# Reading a nanobody interface on ribonuclease VapC

A glycine, with no side chain to shield its backbone, sits in a surface loop of ribonuclease VapC from Pseudomonadota. This loop and the neighbouring helices form the target site for our binder, a nanobody.

Target sequence: MIAVDSSVWIDFLNGRNAPHVRQLREILGTREIIIGDLMLGEVLQGLATERTAHQVESLLRRFEIVSMAGAAIAILAACNFRSLRRRGVTIRKTIDLLIGTWCIEHHVPLLHNDGDFQYMAPHLGRIELPISA

Starting nanobody, our first working design: EVQLVESGGGVVQPGGSLRLSCAASGFTDSLDFMYWYRQAAGIERELIARIQLDDDLNYVDSVKGRFTISRDNSENTMYLQMNSLRAEDTGLYYCAKLYIEGNVPIPLIWGQGTLVTVSS

Co-folded model of the target and the binder:
């Protein structure tokens, strides 16, 4: 089971051919993929038209959608924020903090291309997926 | 069976022009979410142009003003008009499409590629 962050989905939809997008293509037919409700919202909000948004929603709904928000995750995310701040690291996007915290608590690897998540691996135990060549 | 077939590649002198075609067959959705990639020897494919929906076009900086992507829905074909060609434009050119309406495991469909060589 692998969570795929909105940064990877956006780059995939835009046609970027970067290592994280190539890794998404490798897992699409071979691994169970999940999408967080927060990630779904981030991808859809960036699309220019309702027609485009409806078509991309239809594609993403083929994957398991999970709720990543909620009071329990929010409280743990606040704890993680303070822990990182004590180490000199500030996560600027609250959504990334929530997503990262959910992945830690559920032991789910996250495929991403966002610097905020990089800080959560060494200090909080978030599982990184290695980017394959 | 869905298929993309590129054509129109060839040898051209610097400053010359070529028009590439990408014929799409078997798709149940429109000619949206389509892409042109270029691959030089020893390098990964790079995106050079895309169409998403309703003339939502994007180009990478290296081809802006020189390349034009277009489509003809009646012929089920996407085009790439390449003008002012340079030696660095040499490579295999691929088209690709997201097949959104298909129930396929991997929704990104590729063509076979067509070779463009820009040399004196």
């Amino acid at each position: 089971m692998i969570a795929v962050d909105s940064s990877v989905w956006i780059d995939f939809l835009n046609g970027r051919n970067a290592p994280h997008v190539r890794q998404l293509r490798e897992i699409l037919g071979t691994r169970e993929i999940i999408i967080g409700d927060l990630m779904l919202g981030e991808v859809l909000q960036g699309l220019a038209t309702e027609r485009t948004a409806h078509q991309v929603e239809s594609l993403l709904r083929r994957f398991e959608i999970v709720s990543m928000a909620g009071a329990a995750i929010a409280i743990l995310a606040a704890c993680n924020f303070r822990s990182l701040r004590r180490r000199g690291v500030t996560i600027r996007k609250t959504i990334d903090l929530l997503i990262g915290t959910w992945c830690i608590e559920h032991h789910v690897p996250l495929l991403h291309n966002d610097g905020d998540f990089q800080y959560m691996a060494p200090h909080l135990g978030r599982i990184e997926l290695p980017i394959s060549a | 069976e869905v298929q993309l077939v590129e054509s129109g590649g060839g040898v051209v002198q610097p400053g010359g022009s070529l028009r590439l075609s990408c014929a799409a067959s078997g798709f149940t959705d429109s000619l949206d979410f389509m892409y042109w990639y270029r691959q030089a020897a020893g390098i990964e494919r790079e995106l050079i142009a895309r169409i998403q929906l309703d003339d939502d076009l994007n180009y990478v900086d290296s081809v802006k003003g020189r390349f034009t992507i277009s489509r003809d829905n009646s012929e089920n074909t996407m085009y790439l008009q390449m003008n002012s060609l340079r030696a660095e434009d040499t490579g295999l050119y691929y088209c690709a499409k997201l097949y959104i309406e298909g129930n396929v495991p991997i929704p990104l469909i590729w063509g076979q590629g067509t070779l463009v060589t820009v040399s004196s």

All structures and binding effects here are computed estimates, and none has been tested by experiment. Residues are numbered sequentially along each chain, not by an antibody scheme, and every mutation is in the binder.

## 1. P105→F

P105 in CDR3 only brushes target L28. Would phenylalanine here be a gain or a loss for binding?

A large predicted loss, so proline stays. The mutant cannot be placed reliably on the target, leaving no contacts to interpret. Proline's rigid ring may help shape the loop.

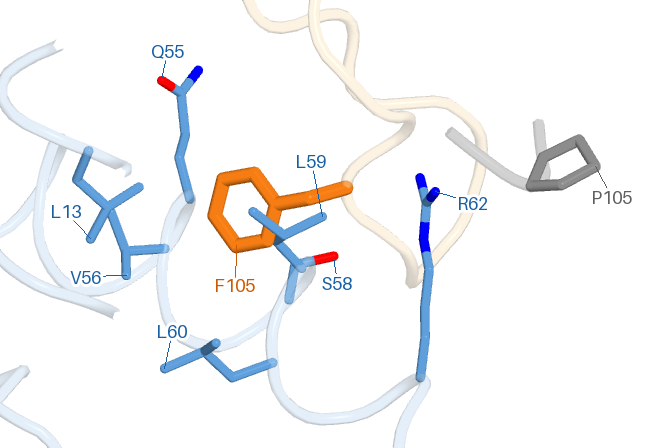
P105→F is overlaid on the earlier pose, with the old side chain gray, the new one orange and target residues, including Q55, L59 and R62, blue. Dashes in these pictures mark polar contacts in a single prediction; the text follows the consensus of the predictions, so the two can differ.

## 2. R50→L/L108→K

R50 in CDR2 rests against target N14, while L108 in CDR3 grazes target R25. How does R50→L/L108→K alter the interaction?

It is predicted to be greatly diminished, and neither mutation is kept. No dependable binding geometry emerges. Lysine might repel target R25, but the loss of binder R50 could matter as much.

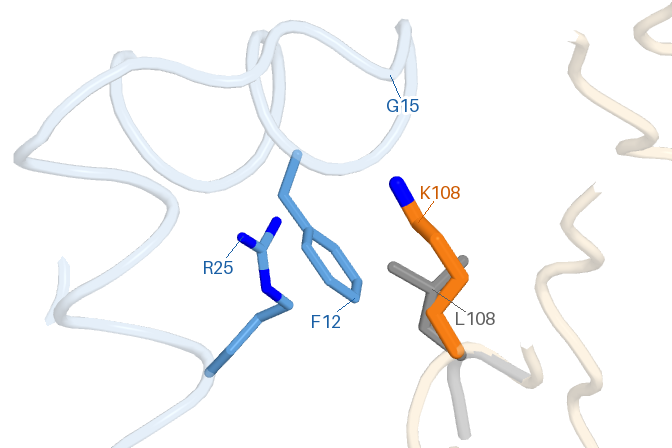
L108→K is superimposed on the earlier pose beside target F12, G15 and R25.

## 3. Y35→V

Y35 in CDR1 lies against target L13 and G15 and hydrogen-bonds to the L13 backbone. Would you expect valine to destabilise the complex?

Yes, the complex is likely much less stable, and tyrosine stays. The mutant's placement is uncertain, but valine has no hydroxyl and is probably too short to reach this backbone.

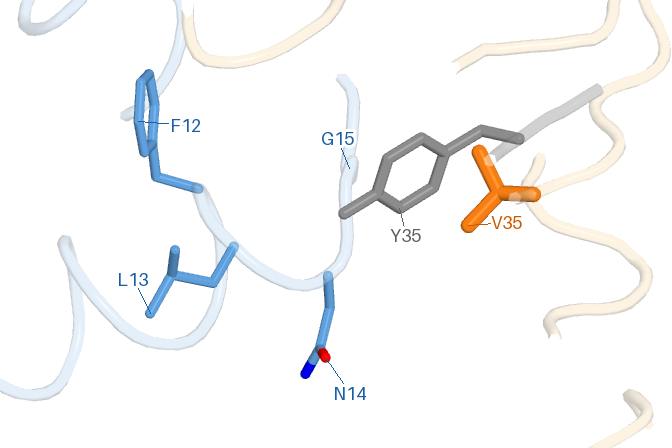
Y35→V is shown with target F12, L13, N14 and G15.

## 4. Y35→N/N103→Y

This mutant exchanges the same backbone-binding Y35 for asparagine and puts tyrosine at CDR3's N103, which just reaches target R62. Is that a gain or a loss?

A large computed loss, so the working design stands. Again the model finds no convincing arrangement. Together with the valine result, this suggests that position 35 needs tyrosine's reach, although N103→Y may contribute.

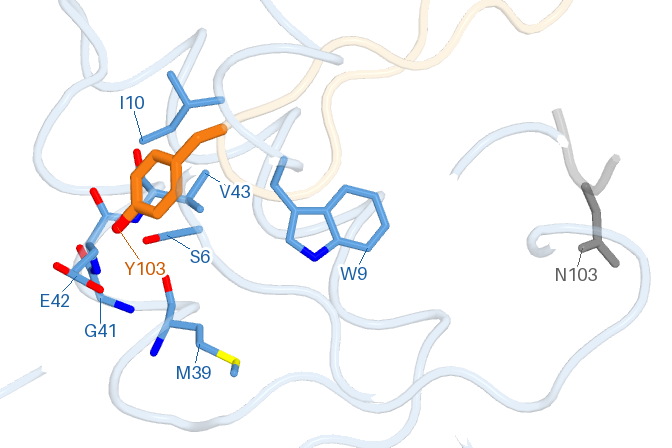
N103→Y is laid onto the earlier pose, with target residues including W9, I10, M39 and E42.

## 5. P107→F

P107 in CDR3 sits against target L59. How does phenylalanine change the interaction?

The predicted interaction is about the same, and proline is retained. F107 finds no lasting partner. Elsewhere, binder S30 and L31 gain contact with target Q55, while binder D32 loses its salt bridge to target R51. Such shifts may cancel out.

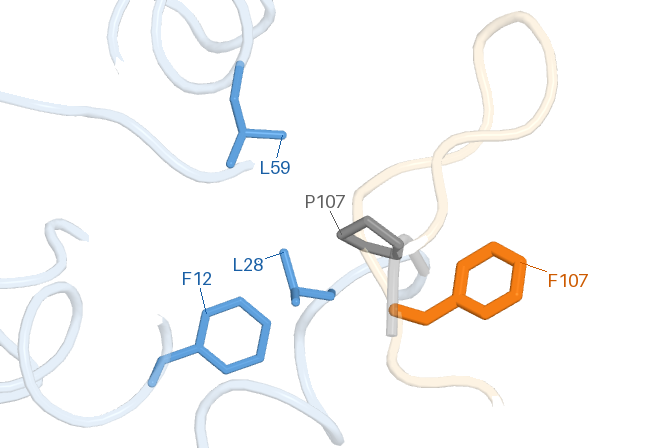
P107→F appears with target F12, L28 and L59.

## 6. L108→F

L108 in CDR3 makes only glancing contact with target R25. Would you expect phenylalanine to destabilise the complex?

No, the complex is likely stabilised, and L108→F enters the working design. F108 packs against both F12 and R25 of the target. Its broad ring plausibly spans an aromatic neighbour and the arginine side chain better than leucine can.

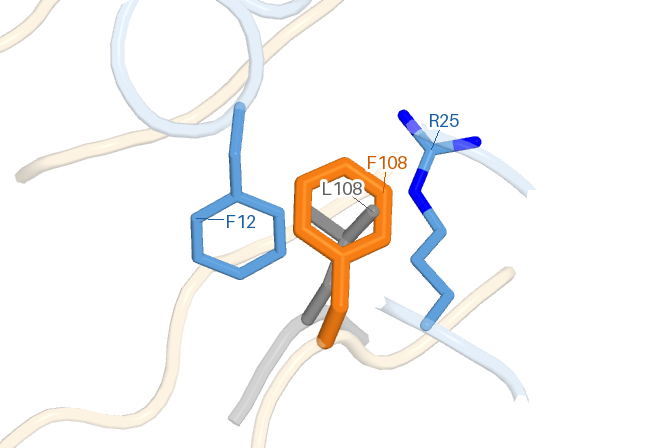
L108→F is shown beside target F12 and R25.

## 7. L31→I

L31 in CDR1 has no consistent contact with the target. Would its isomer, isoleucine, bring a gain or a loss?

Neither, by prediction, so leucine stays. I31 also lacks a steady partner, which may explain the indifference. Target L59 meanwhile trades contact with binder L98 for binder I100.

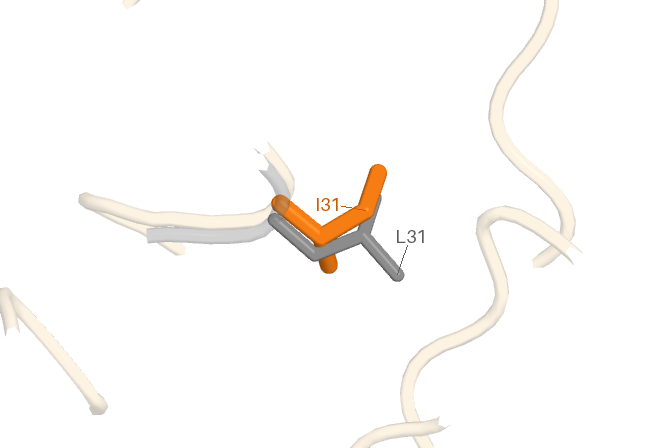
L31→I is shown with no target residue near enough to draw.

## 8. L53→G/I100→L

L53 in CDR2 leans on target R51 and T52, and I100 in CDR3 meets target Q55. What does L53→G/I100→L do to the interaction?

The modelled interaction is enhanced, and both mutations join F108 in the working design. G53 hardly reaches the old partners, but L100 touches target L59 as well as Q55. Binder D32 also gains a hydrogen bond to target Q55. Leucine may fit the helix better, or glycine may let the neighbouring loops settle; this pair cannot separate the two.

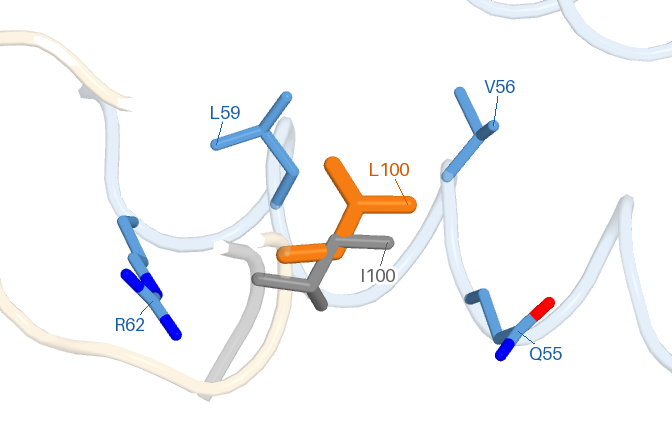
I100→L is shown with target Q55, V56, L59 and R62.

## 9. G53→P/V104→T

G53 now skims target R51 and T52, while V104 in CDR3 has no regular partner. Would you expect G53→P/V104→T to destabilise the complex?

No, stability likely stays about the same, and neither mutation is adopted. P53 restores packing against target R51 and T52, and T104 brushes target R62. However, binder D32 lets go of target Q55, possibly offsetting those additions.

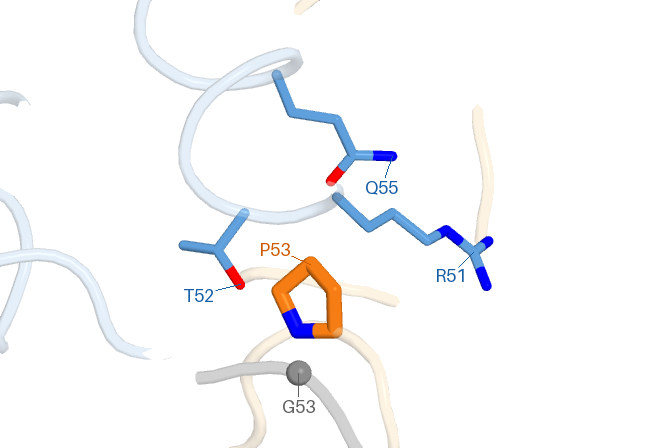
G53→P appears beside target R51, T52 and Q55.

## 10. Q52→R/L100→K

Q52 in CDR2 hydrogen-bonds to target N14 and the L13 backbone, while L100 covers target Q55 and L59. Would Q52→R/L100→K be a gain or a loss?

A large predicted loss, and the pair is discarded. R52 keeps only the bond to N14. K100 gives up leucine's packing, though its backbone bonds to target R62. Both the lost contacts and the extra positive charge near an arginine-rich site are plausible causes.

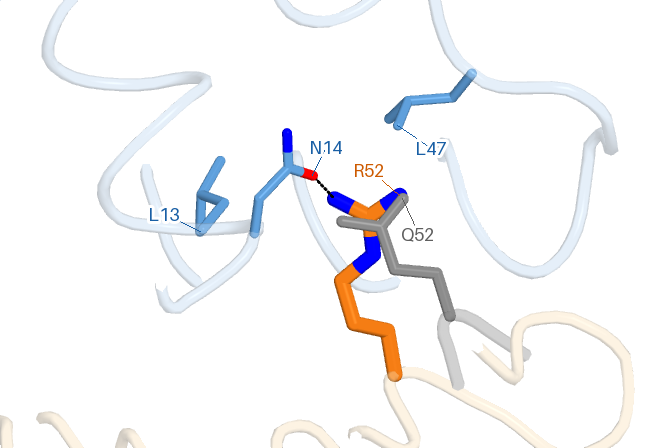
Q52→R is shown with target L13, N14 and L47.

## 11. L31→I

L31 still has no steady target contact in the working design, which now carries G53 and L100. How does isoleucine alter the interaction in this setting?

It is predicted to be diminished, so leucine remains. I31 now touches target Q55, but binder D32 loses its packing there, and binder Q52 loses its bond to target N14. Since the same mutation is neutral in mutant 7, its effect seems to depend on the surrounding loops.

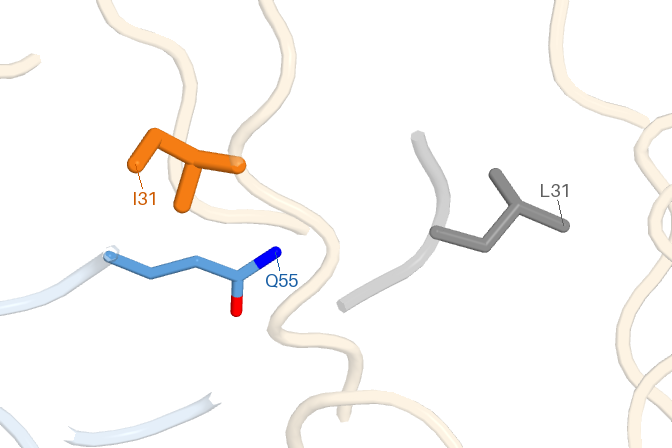
L31→I is shown near target Q55, with the old binder laid onto the new pose.

## 12. I106→L

I106 in CDR3 lightly touches target R25. Should leucine destabilise the complex?

No, stability is likely little changed, and isoleucine stays. L106 rests on target G29, and binder framework residue Y37 gains a hydrogen bond to target R25. The contacts do not explain why these additions bring no benefit.

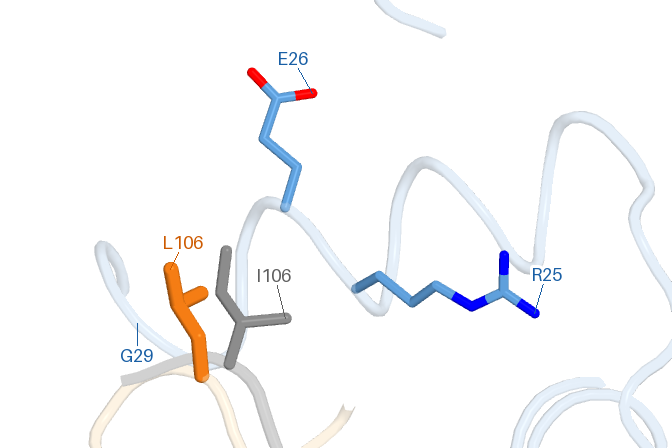
I106→L appears with target R25, E26 and G29.

## 13. D32→T/E101→W

D32 in CDR1 forms a salt bridge with target R51, and both bonds to and packs against target Q55. E101 in CDR3 has no persistent contact. Is D32→T/E101→W a gain or a loss?

Neither, according to the model, so the working design is unchanged. T32 loses the salt bridge and scarcely meets target Q55, while W101 lies against target R62. The new packing may compensate for what aspartate supplies.

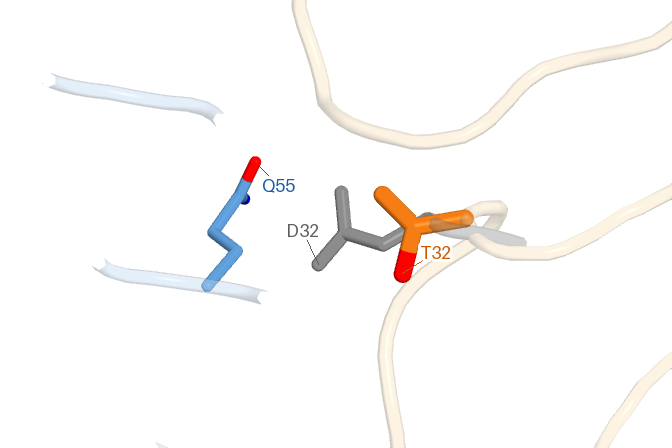
D32→T is shown beside target Q55, with the old binder overlaid on the new pose.

## 14. Q52→F/F108→D

Q52 bonds to target L13 and N14, and F108 lies against target F12 and R25. How does Q52→F/F108→D affect the interaction?

The computed interaction is diminished, and both mutations are dropped. F52 packs against target L13, L47 and T52, and D108 forms a salt bridge with target R25. These contacts apparently cannot replace glutamine's hydrogen bonds and the ring at 108. The binder's framework also loses links to target R22 and N17.

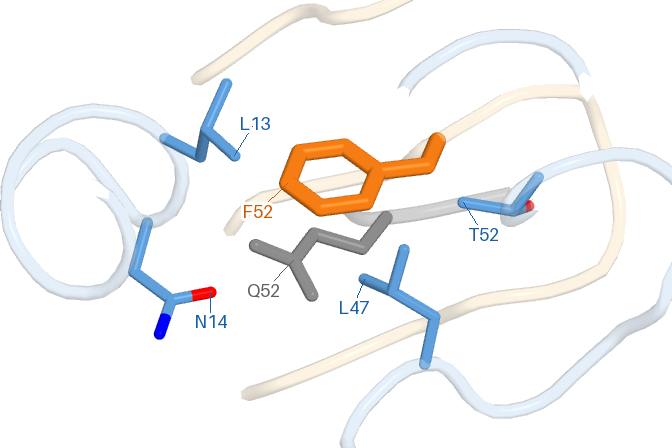
Q52→F is shown among target L13, N14, L47 and T52.

## 15. F33→N/Q52→Y

F33 in CDR1 covers target T52, Q55 and V56, while Q52 hydrogen-bonds to target L13 and N14. Would you expect F33→N/Q52→Y to destabilise the complex?

Yes, it is likely to be strongly destabilised, and neither mutation is kept. N33 merely grazes target Q55, and Y52 retains the bond to the L13 backbone but not to N14. Uncovering the helix is a plausible cost, though the share of each mutation is unknown.

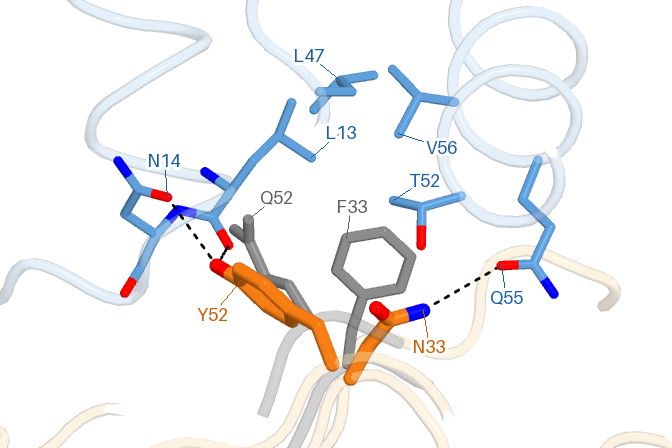
F33→N/Q52→Y is shown with target L13, N14, T52, Q55 and V56.

## What VapC wants from a binder

The best design overall carries L53→G/I100→L/L108→F. It is predicted to bind far better than the starting nanobody, with moderate confidence in the modelled interface.

Final sequence: EVQLVESGGGVVQPGGSLRLSCAASGFTDSLDFMYWYRQAAGIERELIARIQGDDDLNYVDSVKGRFTISRDNSENTMYLQMNSLRAEDTGLYYCAKLYLEGNVPIPFIWGQGTLVTVSS

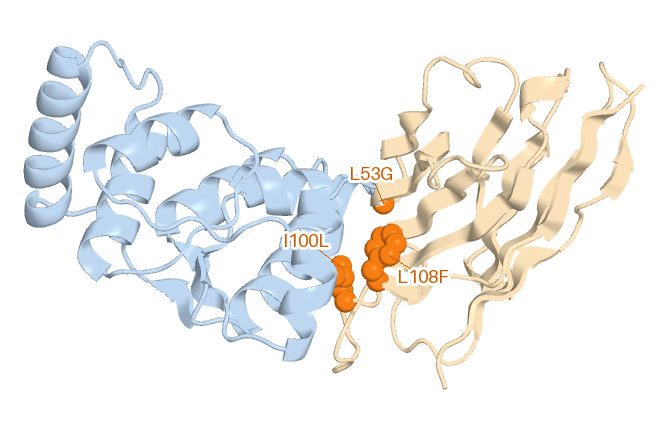
The final complex shows the target in pale blue and the binder in pale orange, with orange spheres marking side chains that differ from the start.

Around target L13 to G15, the predictions favor side chains that reach the backbone and hydrogen-bond to it: binder Y35, Y37 and Q52. The evidence is most direct for Y35. Q52 is changed only in pairs, all unfavorable, and Y37 is never varied.

On the helices, they favor hydrophobic packing. An aromatic ring at binder position 108, against target F12 and R25, is the one improvement isolated by a single mutation. Binder F33 and L100 cover the target from T52 to L59, with L100 favored in combination with G53. Acidic binder residues D32, D54 and E44 pair with target arginines, although D32 appears replaceable when W101 accompanies the change.

The predictions argue against shortening binder Y35 or replacing P105 with phenylalanine. Less directly, they discourage adding positive charge near the target's arginines or making the packing positions polar. An extra contact alone is no assurance of better predicted binding, so check what the rest of the interface gives up to make it.